Q: The target is a glutaredoxin domain-containing protein from Gammaproteobacteria: MADKQYPVTLFSLSWCSFCRAAKQLLTQLEIPFRVFELDQGDFLEPQRQREVRSRLQVLTRSGTLPQLFIGGDSVGGYTDSQAAARDGRLTALLEKHHITTGKP

The starting nanobody, numbered sequentially, is: QVQLQESGGGLVQAGGSLRLSCKASGIISSIYGMTWYRQAPGKERELVALIANDGNTFTVDSVKGRFTISRDNVQNTVYLEMNNLKPEDTAVYYCNAEDMIRERSYWGQGTQVTVSS

Predicted starting complex, target first:
């Protein structure tokens, strides 16, 4: 069940430097987000991990992590997310999905 | 298999500059970027700067404007240019490369940077 309080979702590996950089970028921008660590918890089940990774590859056309979503819209990996932050696309997606950044 | 070798560390006075180098060798075709981390005594290793294969960079706020990461693709070497160094930058600096296809991480041995007042 998706958590309505966190419509920004980062698919991640806990050890991955690009994933850590993505988390720091979101934190620096004061964007609340949830993380699915594909190397932890429920995702350790091989069938579930394969399903999630296959879904991500279809949605993003990428086999790599991290992958950032705002609502259901794919932003891409770390480099795409950084570019979207700089060129205003990230702000536009946050507004489209009514996501509040920073303090309430 | 990837091998990473850092160099360029040393002792420097506050306000000074150093350039760290990380030379990568071995099978590097599936490496998607390289990262500098640092670890001060008694603290956890922290990300400092990252450069992706397409040349895009990320630098943490605490060193933004003072540290610059760059890469020489001919020499397979990544640099961390550190300016206006402060005693709080004292740490062992580690180079990291990650093979995202095999989901493996490679680390150098580290190079000590010591900034005295």
């Amino acid at each position: 069940m998706a958590d309505k309080q966190y419509p920004v979702t980062l698919f991640s590996l806990s050890w991955c430097s690009f994933c850590r950089a993505a988390k720091q970028l979101l934190t620096q921008l004061e964007i609340p987000f949830r993380v699915f660590e594909l190397d932890q918890g429920d995702f350790l089940e091989p069938q579930r991990q394969r399903e999630v990774r296959s879904r991500l590859q279809v949605l993003t056309r990428s086999g790599t992590l991290p992958q950032l979503f705002i609502g259901g819209d794919s932003v891409g990996g770390y480099t795409d997310s950084q570019a979207a932050a700089r060129d205003g696309r990230l702000t536009a997606l946050l507004e489209k999905h009514h996501i509040t950044t920073g303090k309430p | 298999q990837v091998q990473l070798q850092e160099s360029g560390g040393g002792l420097v006075q506050a306000g000074g500059s150093l350039r760290l180098s990380c030379k990568a060798s071995g099978i590097i075709s599936s490496i998607y970027g390289m990262t500098w981390y640092r670890q001060a005594p008694g603290k956890e290793r922290e990300l400092v700067a990252l450069i992706a294969n397409d040349g895009n960079t990320f630098t943490v706020d605490s060193v933004k404007g003072r540290f610059t990461i760059s890469r020489d693709n001919v020499q397979n070497t990544v640099y961390l240019e550190m300016n206006n160094l402060k005693p709080e930058d004292t740490a062992v600096y580690y180079c990291n490369a990650e093979d995202m296809i095999r989901e493996r991480s490679y680390w150098g041995q580290g190079t000590q940077v010591t900034v005295s007042s």

A: All structures and binding effects here are computed, not measured.

Q: What do the binder changes p.Ala52Asp, p.Asp54Gly and p.Phe58Leu do?

A: The candidate is a poorer predicted binder than the start, our reference. Binder Ala52 originally touches target Phe18, and binder Phe58 meets target Ala21, Gln24, Gln28 and Tyr78. Charge beside Phe18 may be costly, but no reliable pose emerges.

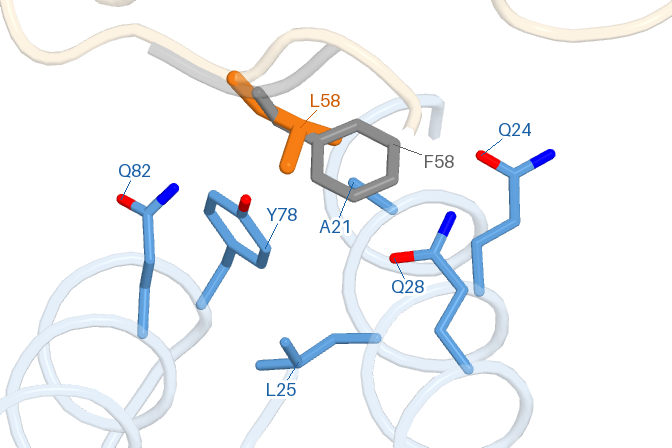
The p.Phe58Leu site, old side chain gray and new orange, with target residues including Ala21 and Tyr78 blue. Only one of the repeated predictions is pictured each time, with dashes for its possible hydrogen bonds; a bond that most other predictions lack is treated as absent in the text.

Q: And p.Asp54Tyr, p.Phe58Leu and p.Asn96Gln?

A: They are computed to be strongly unfavorable. Binder Asn96 hydrogen-bonds to target Ser17, and a longer amide may overshoot, although the new contacts are uncertain.

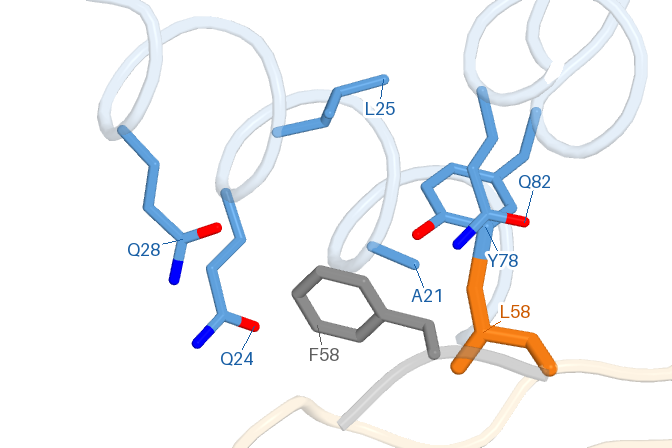
Change p.Phe58Leu near target Gln24 and Tyr78.

Q: What about p.Leu50Tyr with p.Glu98Pro?

A: This is expected to be a much weaker binder. In the reference, binder Leu50 rests against target Ser17 and Phe18, while binder Glu98 hydrogen-bonds to that serine. The new pose is unclear, but proline cannot supply such side-chain bonds.

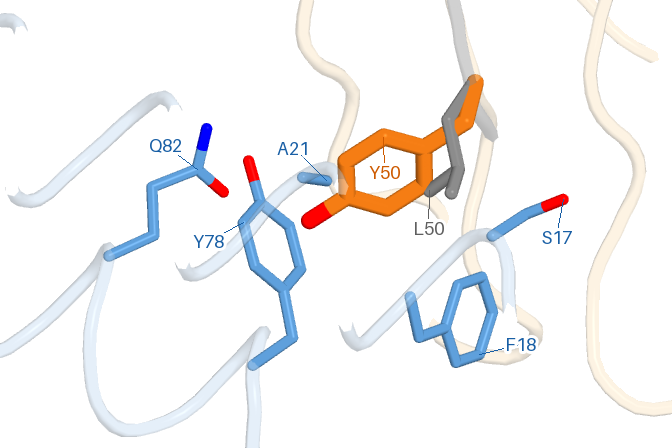
Change p.Leu50Tyr on the earlier pose, near target Ser17 and Phe18.

Q: How do p.Asn56Trp and p.Phe58Ile fare?

A: They give a far poorer predicted binder, with no dependable pose. Binder Asn56 only grazes target Thr79, Gln82 and Arg86. Tryptophan might crowd them, but its effect cannot be separated from losing the binder's Phe58 ring.

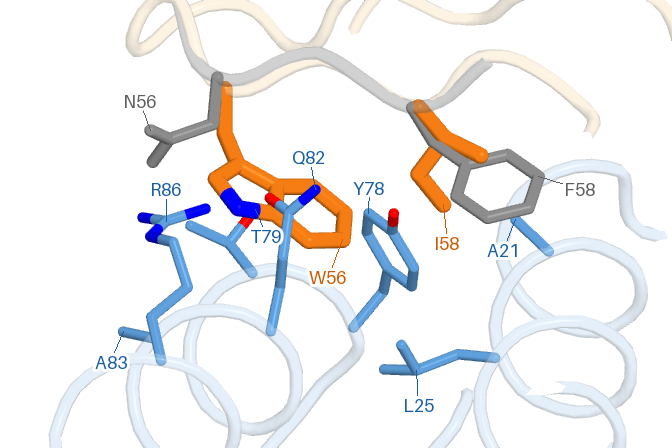
Changes p.Phe58Ile and p.Asn56Trp on the earlier pose, near target Tyr78 and Gln82.

Q: And p.Glu98Asn with p.Ser105Gly?

A: This is a better predicted binder and becomes the reference. Binder Asn98 keeps the hydrogen bonds to target Ser17 and contact with Trp15, dropping Cys16; a neutral amide may bond there with less cost for shedding water. Binder position 105 still grazes target Trp15. Target Gln28 loses binder Phe58 but gains a backbone hydrogen bond from binder Asp61.

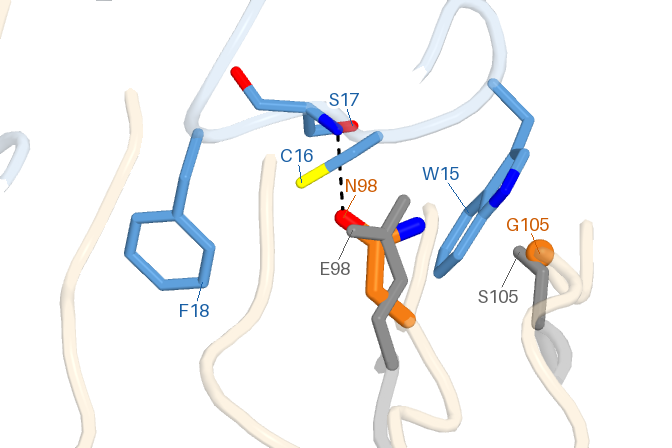
Changes p.Glu98Asn and p.Ser105Gly near target Trp15 and Ser17.

Q: What about p.Leu50Arg with p.Glu103Asp?

A: The pair is computed to be highly unfavorable. Its placement is uncertain, but arginine may bury charge against target Phe18, and shortening binder Glu103 may strain its salt bridge to target Arg53.

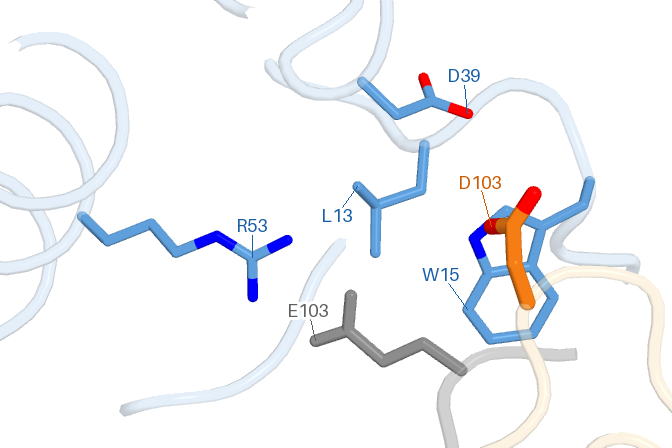
Change p.Glu103Asp on the earlier pose, near target Trp15 and Arg53.

Q: How do p.Gly33Val, p.Phe58Ile and p.Ile101Glu fare?

A: This candidate is expected to be a stronger binder and becomes the reference. Binder Val33 packs against target Phe18, which glycine only brushes. Binder Ile58 also reaches that ring, keeping target Tyr78 while giving up Ala21, Gln24 and Leu25. Hydrophobic cover for Phe18 plausibly helps, since binder position 101 has no lasting contact either way.

Elsewhere, backbone-mediated hydrogen bonds form from binder Leu47 to target Gln24 and binder Asn98 to target Trp15, while binder Thr57 and Asp61 lose theirs.

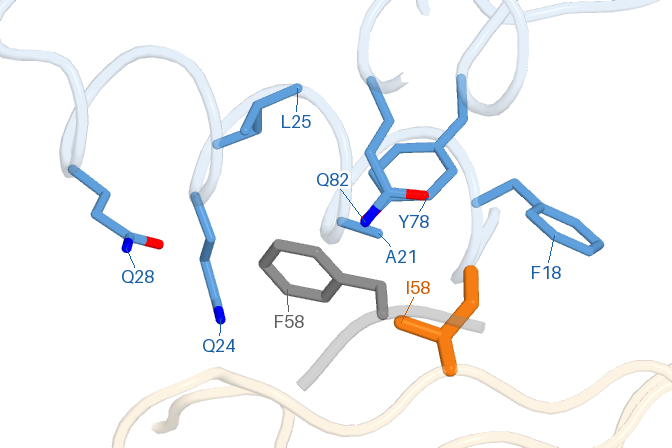
Change p.Phe58Ile near target Phe18 and Tyr78.

Q: And p.Arg104Asn with p.Gly105Leu?

A: The result is a much poorer predicted binder. Both original residues merely skim target Trp15, and without a trustworthy new pose, the contacts leave this unexplained.

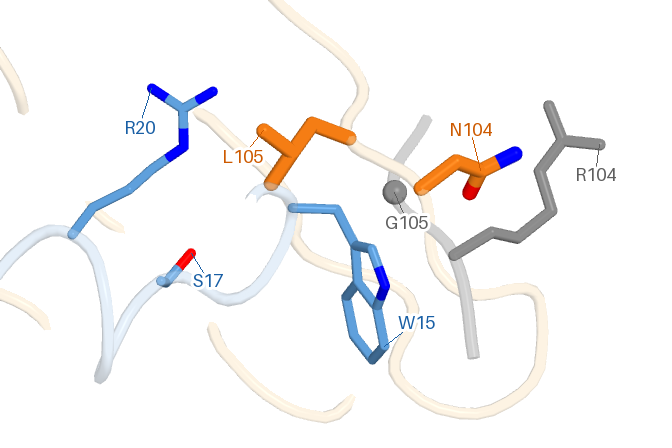
Changes p.Gly105Leu and p.Arg104Asn near target Trp15 and Arg20.

Q: What do p.Asn98Asp and p.Asp99Ile do?

A: They are computed to be very unfavorable. Binder Asp98 bonds to target Ser17 but loses the bond to target Trp15's backbone, perhaps because aspartate lacks asparagine's hydrogen donor. Binder position 99 stays peripheral, and a new contact between binder Lys64 and target Arg86 does not compensate.

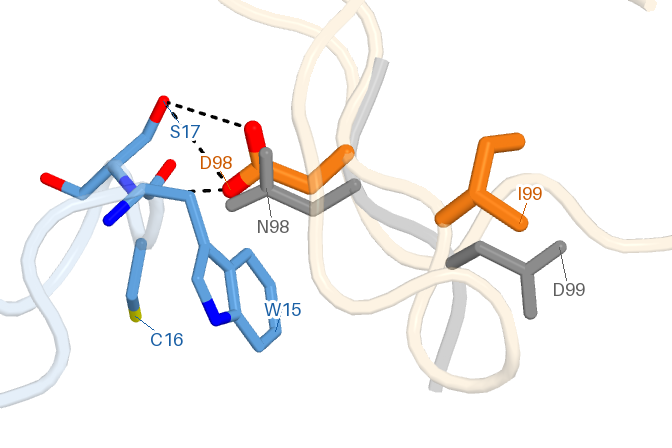
Changes p.Asn98Asp and p.Asp99Ile near target Trp15 and Ser17.

Q: What about p.Glu103Arg, p.Arg104Gln and p.Gly105Phe?

A: This is expected to be a far weaker binder. Binder Arg103 still touches target Trp15 but loses the hydrogen bond to it and the salt bridge to target Arg53, whose charge it now shares. Binder Thr35 and Tyr37 also lose their bonds to target Ser17. These losses apparently outweigh gains such as binder Phe105 packing against target Trp15 and Arg20.

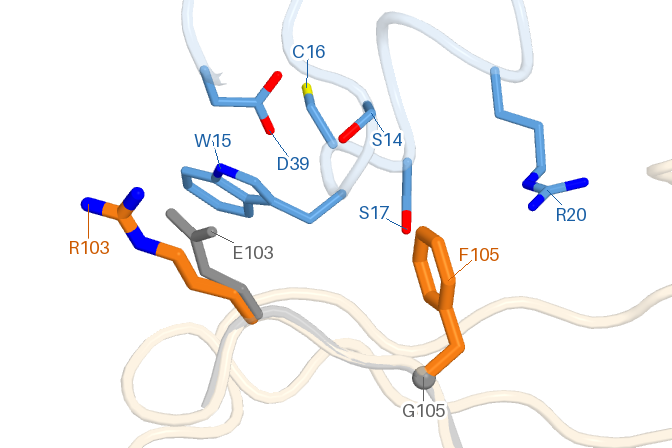
Changes p.Glu103Arg and p.Gly105Phe near target Trp15 and Arg20, with the old binder overlaid on the new pose.

Q: And p.Asn53Ser with p.Met100Arg?

A: The pair is computed to be favorable and joins the reference. Binder Arg100 brushes target Trp15, where methionine has no stable contact, and binder position 53 stays off the interface. Binder Asp61 regains packing with target Gln28, but these small differences do not clearly explain the gain.

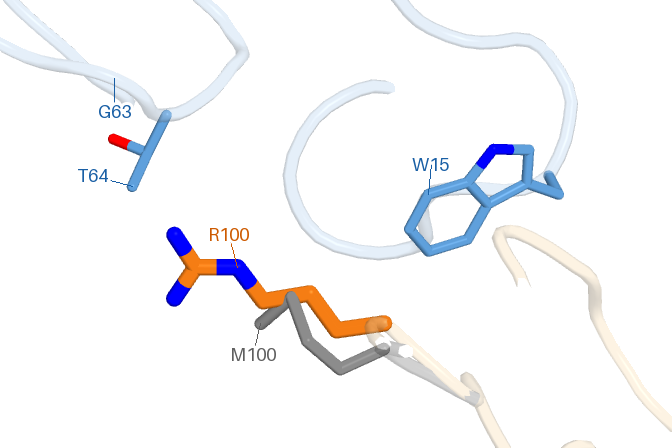
Change p.Met100Arg near target Trp15 and Thr64.

Q: How do p.Asn96His and p.Arg104Val fare?

A: They make a poorer predicted binder. Binder His96 keeps the bond to target Ser17, and binder position 104 remains marginal. However, binder Leu47 loses target Arg20 and binder Asp61 loses target Gln28, suggesting a shifted fit.

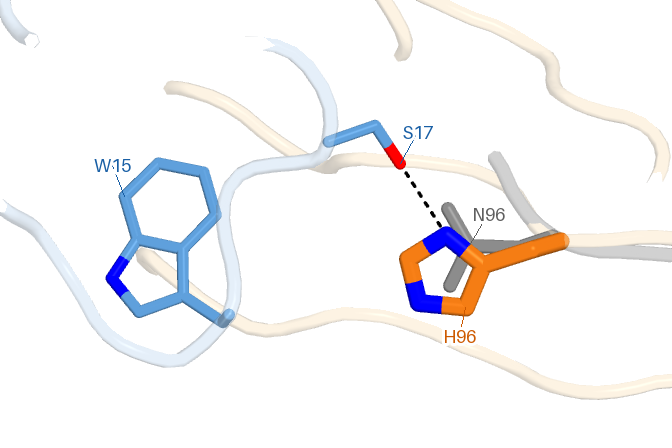
Change p.Asn96His near target Trp15 and Ser17.

Q: And p.Leu50Asn with p.Ile58Arg?

A: This is expected to be a much weaker binder. Both original side chains contact target Phe18, and polar replacements probably suit that ring poorly, though the new arrangement is unresolved.

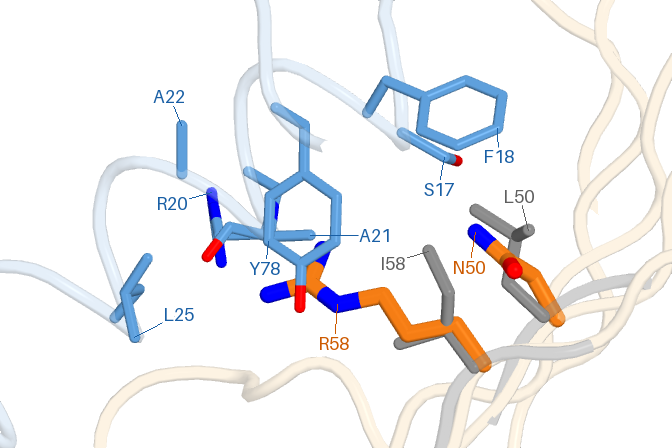
Changes p.Ile58Arg and p.Leu50Asn on the earlier pose, near target Phe18 and Tyr78.

Q: What about p.Asp99Ile with p.Glu103Trp?

A: They are computed to be strongly unfavorable, with no clear pose. Binder Asp99 hardly contacts the target, so losing binder Glu103's charge pairing with target Arg53 is a plausible cause. Yet p.Asp99Ile appears in an earlier poor candidate too.

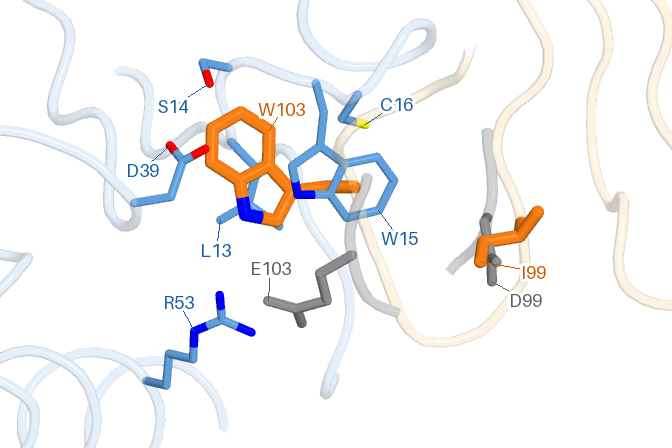
Changes p.Glu103Trp and p.Asp99Ile on the earlier pose, near target Trp15 and Arg53.

Q: And p.Ala52Ile with p.Asn98Ile?

A: This is a far poorer predicted binder, of uncertain geometry. Isoleucine cannot reproduce binder Asn98's hydrogen bonds to target Trp15 and Ser17, and enlarging binder Ala52 might crowd target Phe18.

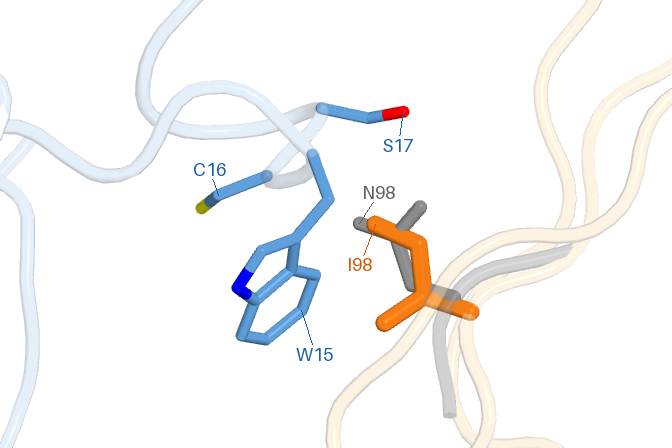
Change p.Asn98Ile on the earlier pose, near target Trp15 and Ser17.

Q: What do p.Asn96Phe and p.Asn98Val do?

A: They are computed to be highly unfavorable. Both remove amides that hydrogen-bond to target Ser17, possibly leaving it short of partners, although no convincing pose confirms this.

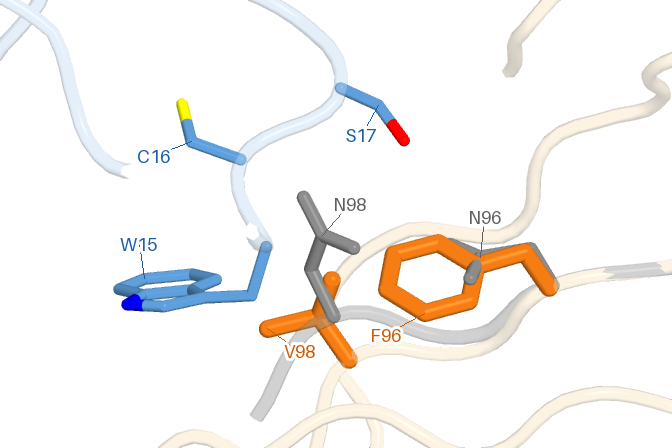
Changes p.Asn98Val and p.Asn96Phe on the earlier pose, near target Trp15 and Ser17.

Q: How about p.Ile58Val with p.Gly105Val?

A: The candidate is expected to be a much weaker binder. The shorter binder Val58 keeps target Tyr78 but loses Phe18. Binder Val105 now presses against target Trp15, while binder Asn98 loses its bond to that residue's backbone and binder Leu47 loses target Arg20. Either change could be responsible.

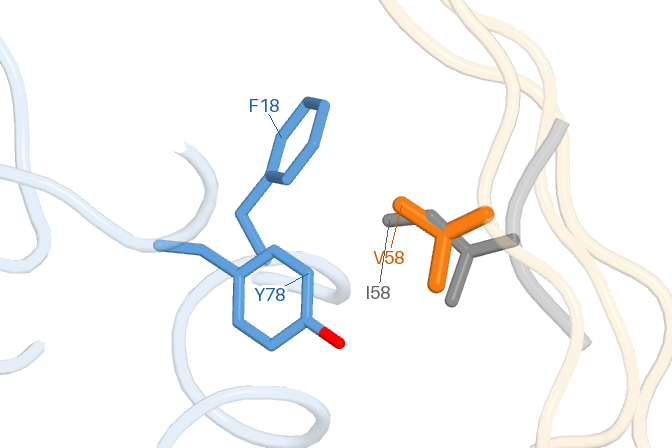
Change p.Ile58Val near target Phe18 and Tyr78.

Q: And p.Leu50Val with p.Glu103Ser?

A: This is a much poorer predicted binder and cannot be placed reliably. Valine may fall short of leucine's contacts with target Ser17 and Phe18, and serine cannot replace the salt bridge to target Arg53.

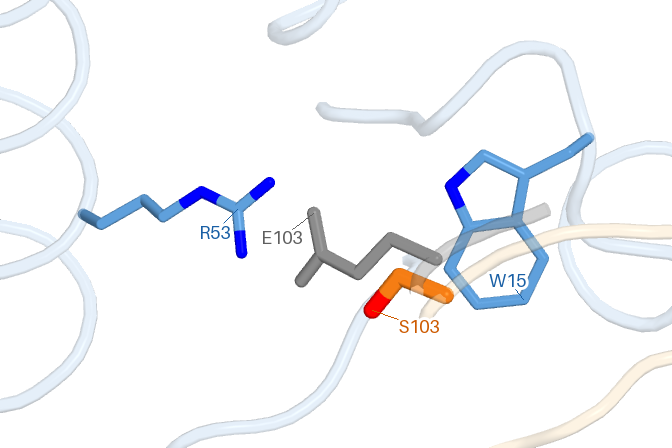
Change p.Glu103Ser on the earlier pose, near target Trp15 and Arg53.

Q: Which design is best overall?

A: The reference carrying p.Gly33Val, p.Asn53Ser, p.Phe58Ile, p.Glu98Asn, p.Met100Arg, p.Ile101Glu and p.Ser105Gly is a far better predicted binder than the start, with moderate confidence in its modelled interface. Its sequence is: QVQLQESGGGLVQAGGSLRLSCKASGIISSIYVMTWYRQAPGKERELVALIASDGNTITVDSVKGRFTISRDNVQNTVYLEMNNLKPEDTAVYYCNANDRERERGYWGQGTQVTVSS

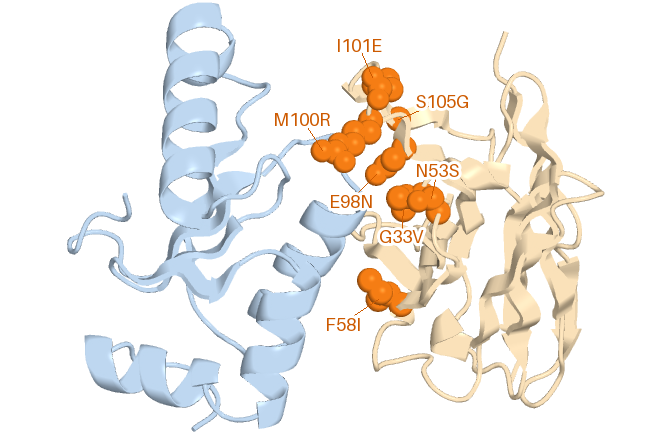
The final complex, target pale blue and binder pale orange, with changed side chains as orange spheres.

Q: What does this target want from a binder?

A: The predictions favor polar partners around target Ser17: binder Thr35, Tyr37, Asn96 and Asn98, the last also bonding to the target's loop backbone at Trp15. For the target's helical Phe18, they favor aliphatic Val33 in the binder's CDR1 and Leu50 and Ile58 in CDR2. In CDR3, they favor glutamate at 103, lying against target Trp15 and pairing with Arg53. Binder framework residues Arg45, Leu47 and Asp61 extend the interface along target Arg20 to Gln28.

Predictions are poorer for candidates that replace binder Leu50, Asn96 or Glu103, put aspartate or hydrophobic residues at 98, or add bulky side chains at 105. Because every candidate combines changes, these individual preferences remain inferences.